# Mutating a nanobody against a YbjN domain-containing protein

The starting design was a nanobody (VHH) modelled against strands and neighbouring loops of a YbjN domain-containing protein from Thermaceae.

Target sequence, possibly one domain of the protein: MVWQEQSLTPKQRLVYDLLRHVPGFRPFLDPEGNTVLLFKESGGEALALVGVGWQSEEAILVLQARVEGLGEFSPSLANAWNAAKRWPRAWVREGGVVLDFQVFLPGEVDVELLGSLLLPVLAGVGEFLSWAVERTREMPPVA

Starting nanobody: QVQLVESGGGLVQPGRSLRLSCAASGYPVSSYLMAWYRQAPGKQRELVASIDPDGDTNYADSVKGRFTISRDNGKNTVYLQMNSLKPEDTAVYYCNVNFSDYWGQGTQVTVSS

Predicted starting complex, target first:
Amino acid sequence: MVWQEQSLTPKQRLVYDLLRHVPGFRPFLDPEGNTVLLFKESGGEALALVGVGWQSEEAILVLQARVEGLGEFSPSLANAWNAAKRWPRAWVREGGVVLDFQVFLPGEVDVELLGSLLLPVLAGVGEFLSWAVERTREMPPVA
Amino acid sequence: QVQLVESGGGLVQPGRSLRLSCAASGYPVSSYLMAWYRQAPGKQRELVASIDPDGDTNYADSVKGRFTISRDNGKNTVYLQMNSLKPEDTAVYYCNVNFSDYWGQGTQVTVSS
């Protein structure tokens, strides 16, 4: 908070103001001015920490999430999600599962446009958590 | 630049308690998601507990009811109270901010008869 006394850019402020007014969302800011949200899977097993910000001189809107609390998540599962869903993209790296969504928006952006892009993707993050938990739960032995 | 220093680990008998501390510098712990992870030999690092800026907590199922994450904003420190320790809790414990890729040295916890 203290080292973030620099004002947010207009595009960063649009994201923060949009998301902090969504019922149930409690965003906070990171040191770089990204808006951060924590998503919890309904059973409490998995979490996604989502950052929303801008890259390439604010020409690219970037949403990225780090997912924790899953069992082993294979690249094959990531491919299955990506084949079935438009967004967010899922991939596996050293350190776990990442979700992302990036779109080129070099011009002026208003809050209604931003909401039309971000809200469905954020709903997709929630959907991914439930989907992934069900598929990474170890299969119990047939007994 | 954030610096996170873990302490409080040690060798203890099963059933005993330890409290781990994570002293943070450069950032207020109240402004970010703070977490404890652990890594046992031969296993992947796993999330143990987290506390977000609103004070809401989350726990791995294996530690629910036994471990408590908390923070002292005045000391800029995050704690993990570990009760009823079991041999399977043996690991190096790490403090983390915002699920980041930054990792300190950690603190060893060994639970053994």

Every structure and change in binding described here was computed, not measured. Residues are numbered sequentially along each chain rather than by an antibody scheme.

In CDR1, binder Y27, P28 and Y32 gathered around target W3 and the D30–P31 loop, while binder L33 rested on target L38. In CDR2, binder P53 lay against target F28, and binder D54 and D56 formed salt bridges with target R26. Binder N58, with N98 and F99 of CDR3, covered the target's strand residues L47 and L49. Binder D101 paired with target R66 and R93, and the binder's framework Y37 hydrogen-bonded to target E68.

Each variant was built on the best design so far, called the reference.

## 1. D54G

If tested, D54G was expected to come out about level with the reference, so it was not kept. Glycine has no side chain, and this CDR2 position lost both its packing and its salt bridge with target R26. That pairing seemed dispensable, perhaps because binder D56 also engaged the arginine.

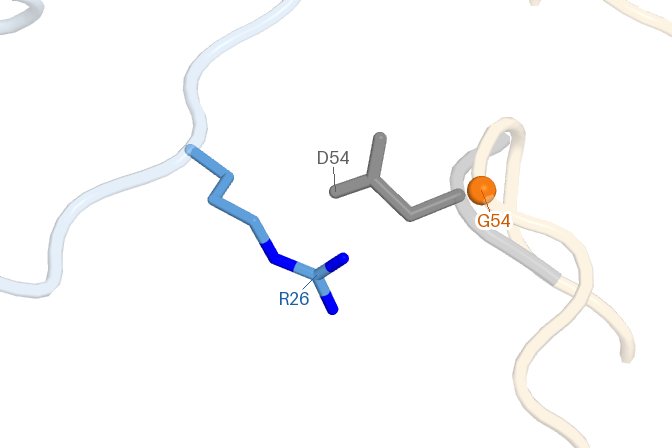
Binder D54G beside target R26, with the old side chain gray, the new one orange and target residues blue. Throughout, dashed lines are the polar contacts of just the one model drawn; the discussion ignores those that don't recur across predictions.

## 2. D54S

Binding was modelled for D54S, which neither helped nor hurt appreciably, and the reference stood. The short, neutral serine only grazed target R26, again suggesting that position 54 did not need a negative charge.

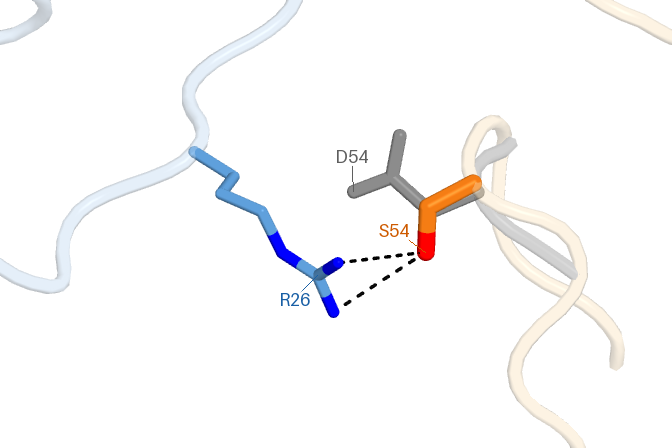
Binder D54S beside target R26.

## 3. L33I

With L33I on the binder, predicted affinity fell far below the reference. The CDR1 leucine had rested on target L38, but the variant could not be placed reliably, leaving its contacts unknown. Isoleucine is similarly hydrophobic but branches closer to the backbone, so shape may have been the problem.

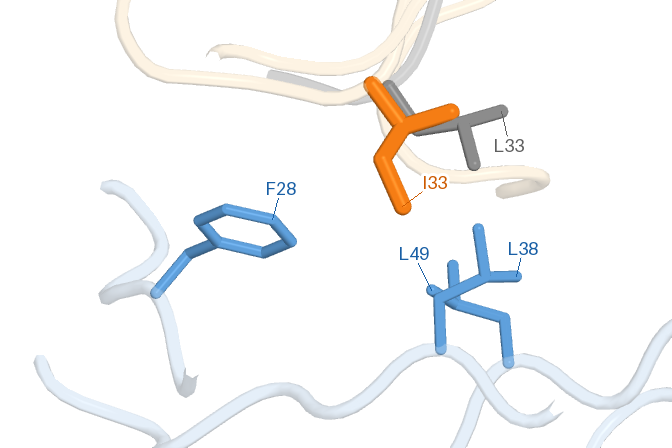
Binder L33I with target F28, L38 and L49.

## 4. D56A

In a test, D56A was expected to finish behind the reference. Alanine gave up the salt bridge to target R26 and merely brushed target K40, while binder D54 also stopped packing against the arginine. The acid at 56 probably helped hold CDR2 and target R26 together.

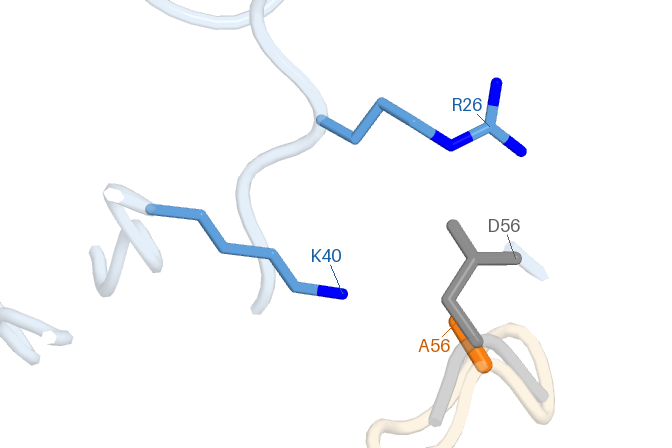
Binder D56A with target R26 and K40.

## 5. F99W

Binding was computed for F99W, which made little difference and was not kept. Phenylalanine had lain against target L47, L49 and E68. In a shifted pose, the larger tryptophan met target N34, G51 and Q64, hydrogen-bonding to the backbone of the last and retaining the backbone bond to target R66.

The binder's own L47 gained contact with target L47 and E68, and binder D52 with target F28, but binder L33 and Y37 lost their partners. The gains and losses may have cancelled.

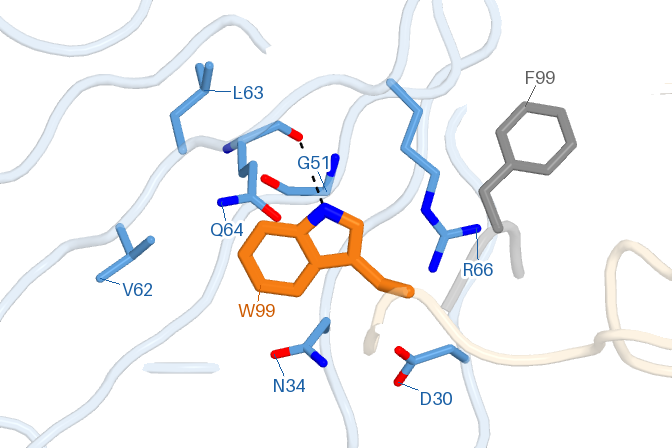
Binder F99W with target N34, G51, Q64 and R66, the old binder overlaid on the new pose.

## 6. P53T, D54A, N58F and S100N

With P53T, D54A, N58F and S100N together, predicted affinity dropped sharply relative to the reference. Binder T53 still met target F28, binder F58 still met target L47, and binder N100 gained a backbone hydrogen bond to target R66. Binder A54 lost target R26, although small residues had been tolerated there. The pose shifted, but the individual contacts did not explain so large a drop.

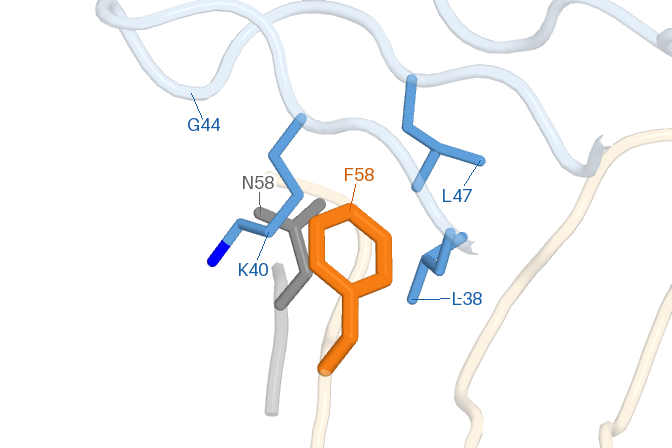
Binder N58F with target L38, K40, G44 and L47.

## 7. P28T, S31D, P53I and N58F

If tested, the combination of P28T, S31D, P53I and N58F was expected to trail the reference. Binder F58 spread across target E45, L47 and G69, and binder I53 stayed on target F28, which binder D31 only skimmed. However, binder T28 let go of target W3, binder Y27 left target P31, and binder D56 lost its salt bridge to target R26. These losses plausibly outweighed the broader aromatic contact, though no mutation could be singled out.

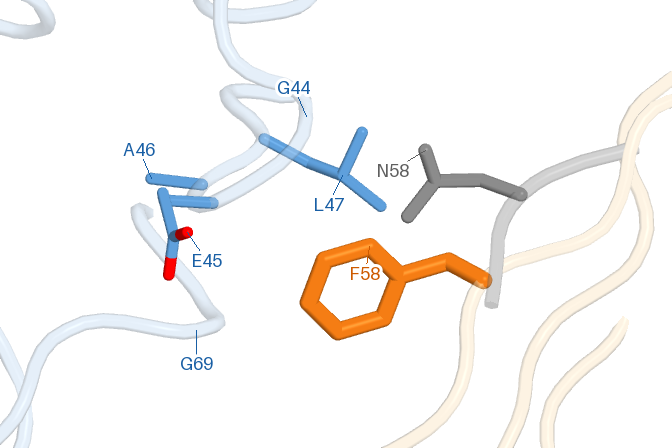
Binder N58F with target E45, L47 and G69.

## 8. S50Y

Binding was evaluated for S50Y, which was predicted to hurt it badly. The small CDR2 serine had scarcely reached target L47, whereas tyrosine pressed against target L38 and L47. Meanwhile binder N58 lost its packing with target L47, and binder D54 with target R26. The ring apparently made its contacts by crowding its neighbours.

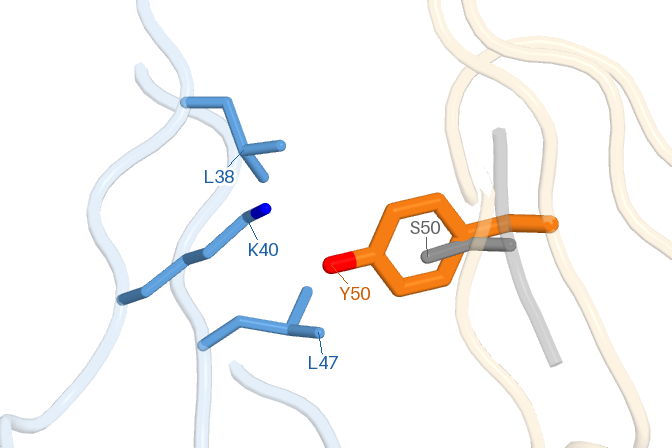
Binder S50Y with target L38, K40 and L47.

## 9. D56E

With D56E on the binder, modelled affinity roughly matched the reference, so aspartate stayed. The longer glutamate preserved the salt bridge to target R26 and also paired with target K40. Set beside D56A, this suggested that keeping an acid mattered, while reaching a flexible lysine added little.

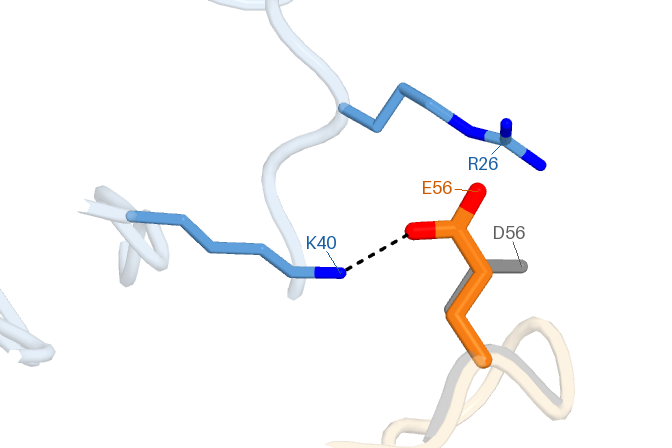
Binder D56E with target R26 and K40.

## 10. D54Y

If tested, D54Y was expected to come out ahead of the reference, and it became the new one. Tyrosine gave up the salt bridge but still lay along target R26, and it added a hydrogen bond to the backbone of target P27. Binder D52 now paired with the arginine. The benefit probably came from reaching the target backbone, which glycine and serine had not done, while a neighbour supplied the charge.

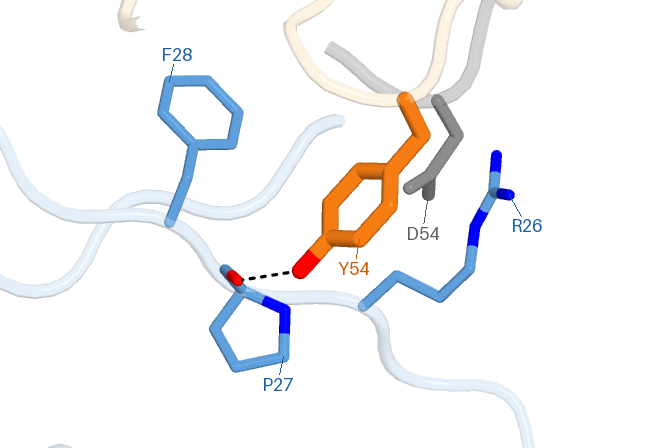
Binder D54Y with target R26, P27 and F28.

## 11. S30G, D52N, S100D and D101Y

Binding was modelled for S30G, D52N, S100D and D101Y, which together weakened it greatly, so the D54Y reference remained. Neutral binder N52 lost the salt bridge to target R26. Binder Y101 leaned on target R93 in place of the ionic links to target R66 and R93. The binder's new acid at 100 hardly reached target R66, and binder position 30 still had no stable contact. Lost charge pairing was a plausible cause, though the mutations were not separated.

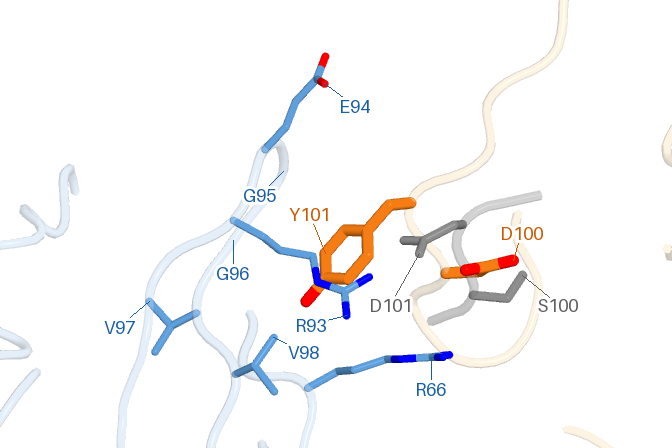
Binder D101Y and S100D with target R66, R93, E94 and G95.

## 12. Y32N, S50T, Y54H and D101V

With Y32N, S50T, Y54H and D101V, predicted affinity rose above the reference, and all four mutations were carried forward. Histidine, a compact ring with polar nitrogens, stayed against target R26 and hydrogen-bonded to the backbones of target R26 and P27. Binder N32 largely withdrew from target D30 and P31, while binder P28 and S31 settled onto that proline. Binder T50 remained at the fringe of target L47.

Binder V101 and D52 no longer made salt bridges, but binder N98 gained a backbone hydrogen bond to target R66. New backbone bonds and CDR1 packing may have compensated, with no single mutation shown to be responsible. Since the same salt bridges disappeared in variant 11, their loss alone seemed insufficient to explain that result.

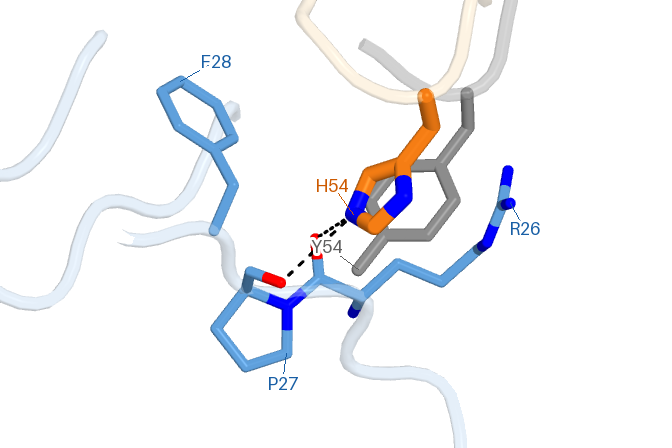
Binder Y54H with target R26, P27 and F28.

## 13. G26L, T50E, P53L and N98D

In a test, G26L, T50E, P53L and N98D together were expected to fall far behind the new reference. No dependable pose emerged. In the reference, binder T50 had bordered target L47 and binder N98 had rested on target L49. Placing acids beside these leucines could have been costly, since charged groups resist losing their water, but the changes at binder positions 26 and 53 may also have contributed.

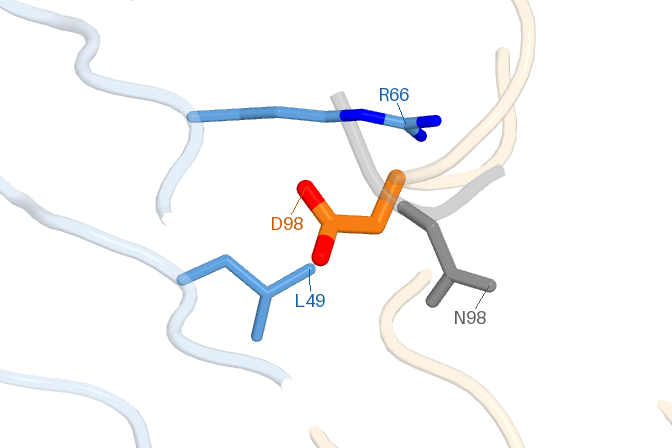
Binder N98D with target L49 and R66, the variant overlaid on the earlier design's pose.

## 14. T50V, N58V, F99Y and S100N

Binding was computed for T50V, N58V, F99Y and S100N, which jointly hurt it severely. Binder V58 touched target K40 and L47 but lacked asparagine's hydrogen bond to the lysine. Binder Y99 gained a backbone hydrogen bond to target R66 but left target L47, while binder V50 and N100 made only glancing contacts. Elsewhere, binder P28 and S31 came off target P31, and binder N98 off target L49. The damage appeared to be spread across the interface.

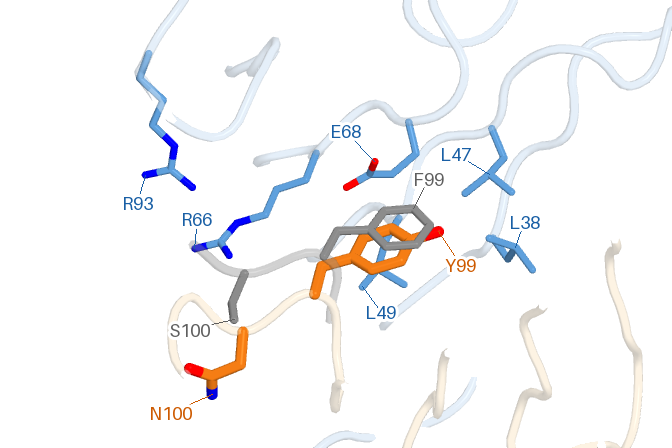
Binder F99Y and S100N with target L47, L49, R66 and E68.

## 15. N98P

With N98P on the binder, computed affinity decreased steeply from the reference. Proline still touched target L49, but the backbone hydrogen bond to target R66 vanished. Proline lacks an amide hydrogen and restricts the backbone, so it may have reshaped CDR3. The pose moved, bringing binder L47 onto target L47 and E68, but pulling binder P28 and S31 from target P31 and binder L33 from target L49.

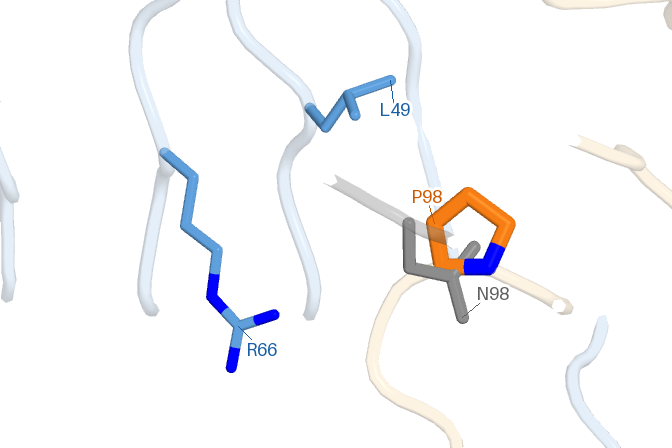
Binder N98P with target L49 and R66.

## 16. Y27F, P28Y, N58Y and N98Y

If tested, the set of Y27F, P28Y, N58Y and N98Y was expected to land far behind the reference. Binder F27 settled on target W3, but binder Y28 lost the proline's close fit with target W3 and P31. Binder Y58 hydrogen-bonded to the backbone of target G44 instead of to target K40. Binder Y98 spanned target F28, D30, P31 and L49, yet lost the backbone bond to target R66. The pose shifted, suggesting that the added rings did not fit the existing arrangement.

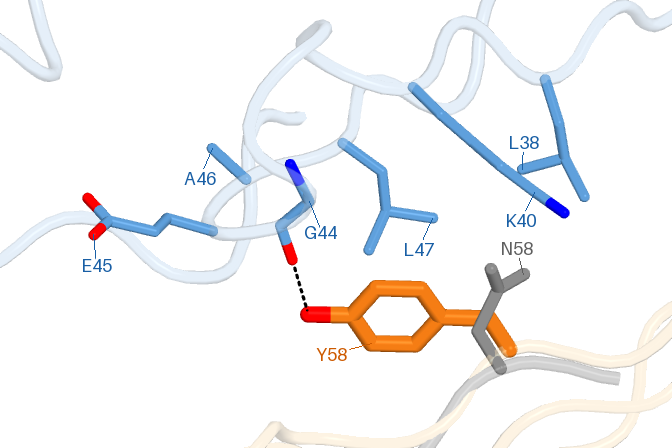
Binder N58Y with target K40, G44 and L47.

## The resulting design and the target's preferences

Variant 12 was the best overall, differing from the start by Y32N, S50T, D54H and D101V. It was predicted to bind far better than the starting nanobody, with a confidently modelled interface.

Final nanobody: QVQLVESGGGLVQPGRSLRLSCAASGYPVSSNLMAWYRQAPGKQRELVATIDPHGDTNYADSVKGRFTISRDNGKNTVYLQMNSLKPEDTAVYYCNVNFSVYWGQGTQVTVSS

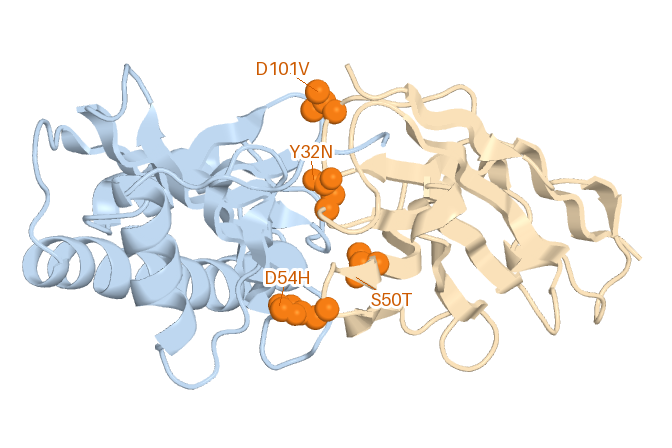
The final complex, with the target pale blue, the binder pale orange and side chains that differ from the start as orange spheres.

Around target R26 and P27, the predictions favored a hydrogen-bonding ring, histidine or tyrosine, at binder position 54 and an acid at 56. Over target L38, L47 and L49, they favored leucine at binder position 33, a small residue at 50 and an aromatic at 99, where tryptophan offered no advantage over phenylalanine.

The preferred model also used binder N98 for a backbone bond to target R66, and binder N58 and Y37 for hydrogen bonds to target K40 and E68, respectively. Compact binder P28 and S31 fitted against target P31, binder P28 and N76 against target W3, and binder P53 against target F28. The acid at binder position 101 was replaceable, at least alongside other mutations.

On the binder, the predictions argued against isoleucine at 33, a bulky ring at 50, removal of the charge at 56 and proline at 98. They also discouraged adding large side chains that won new contacts by disturbing established ones.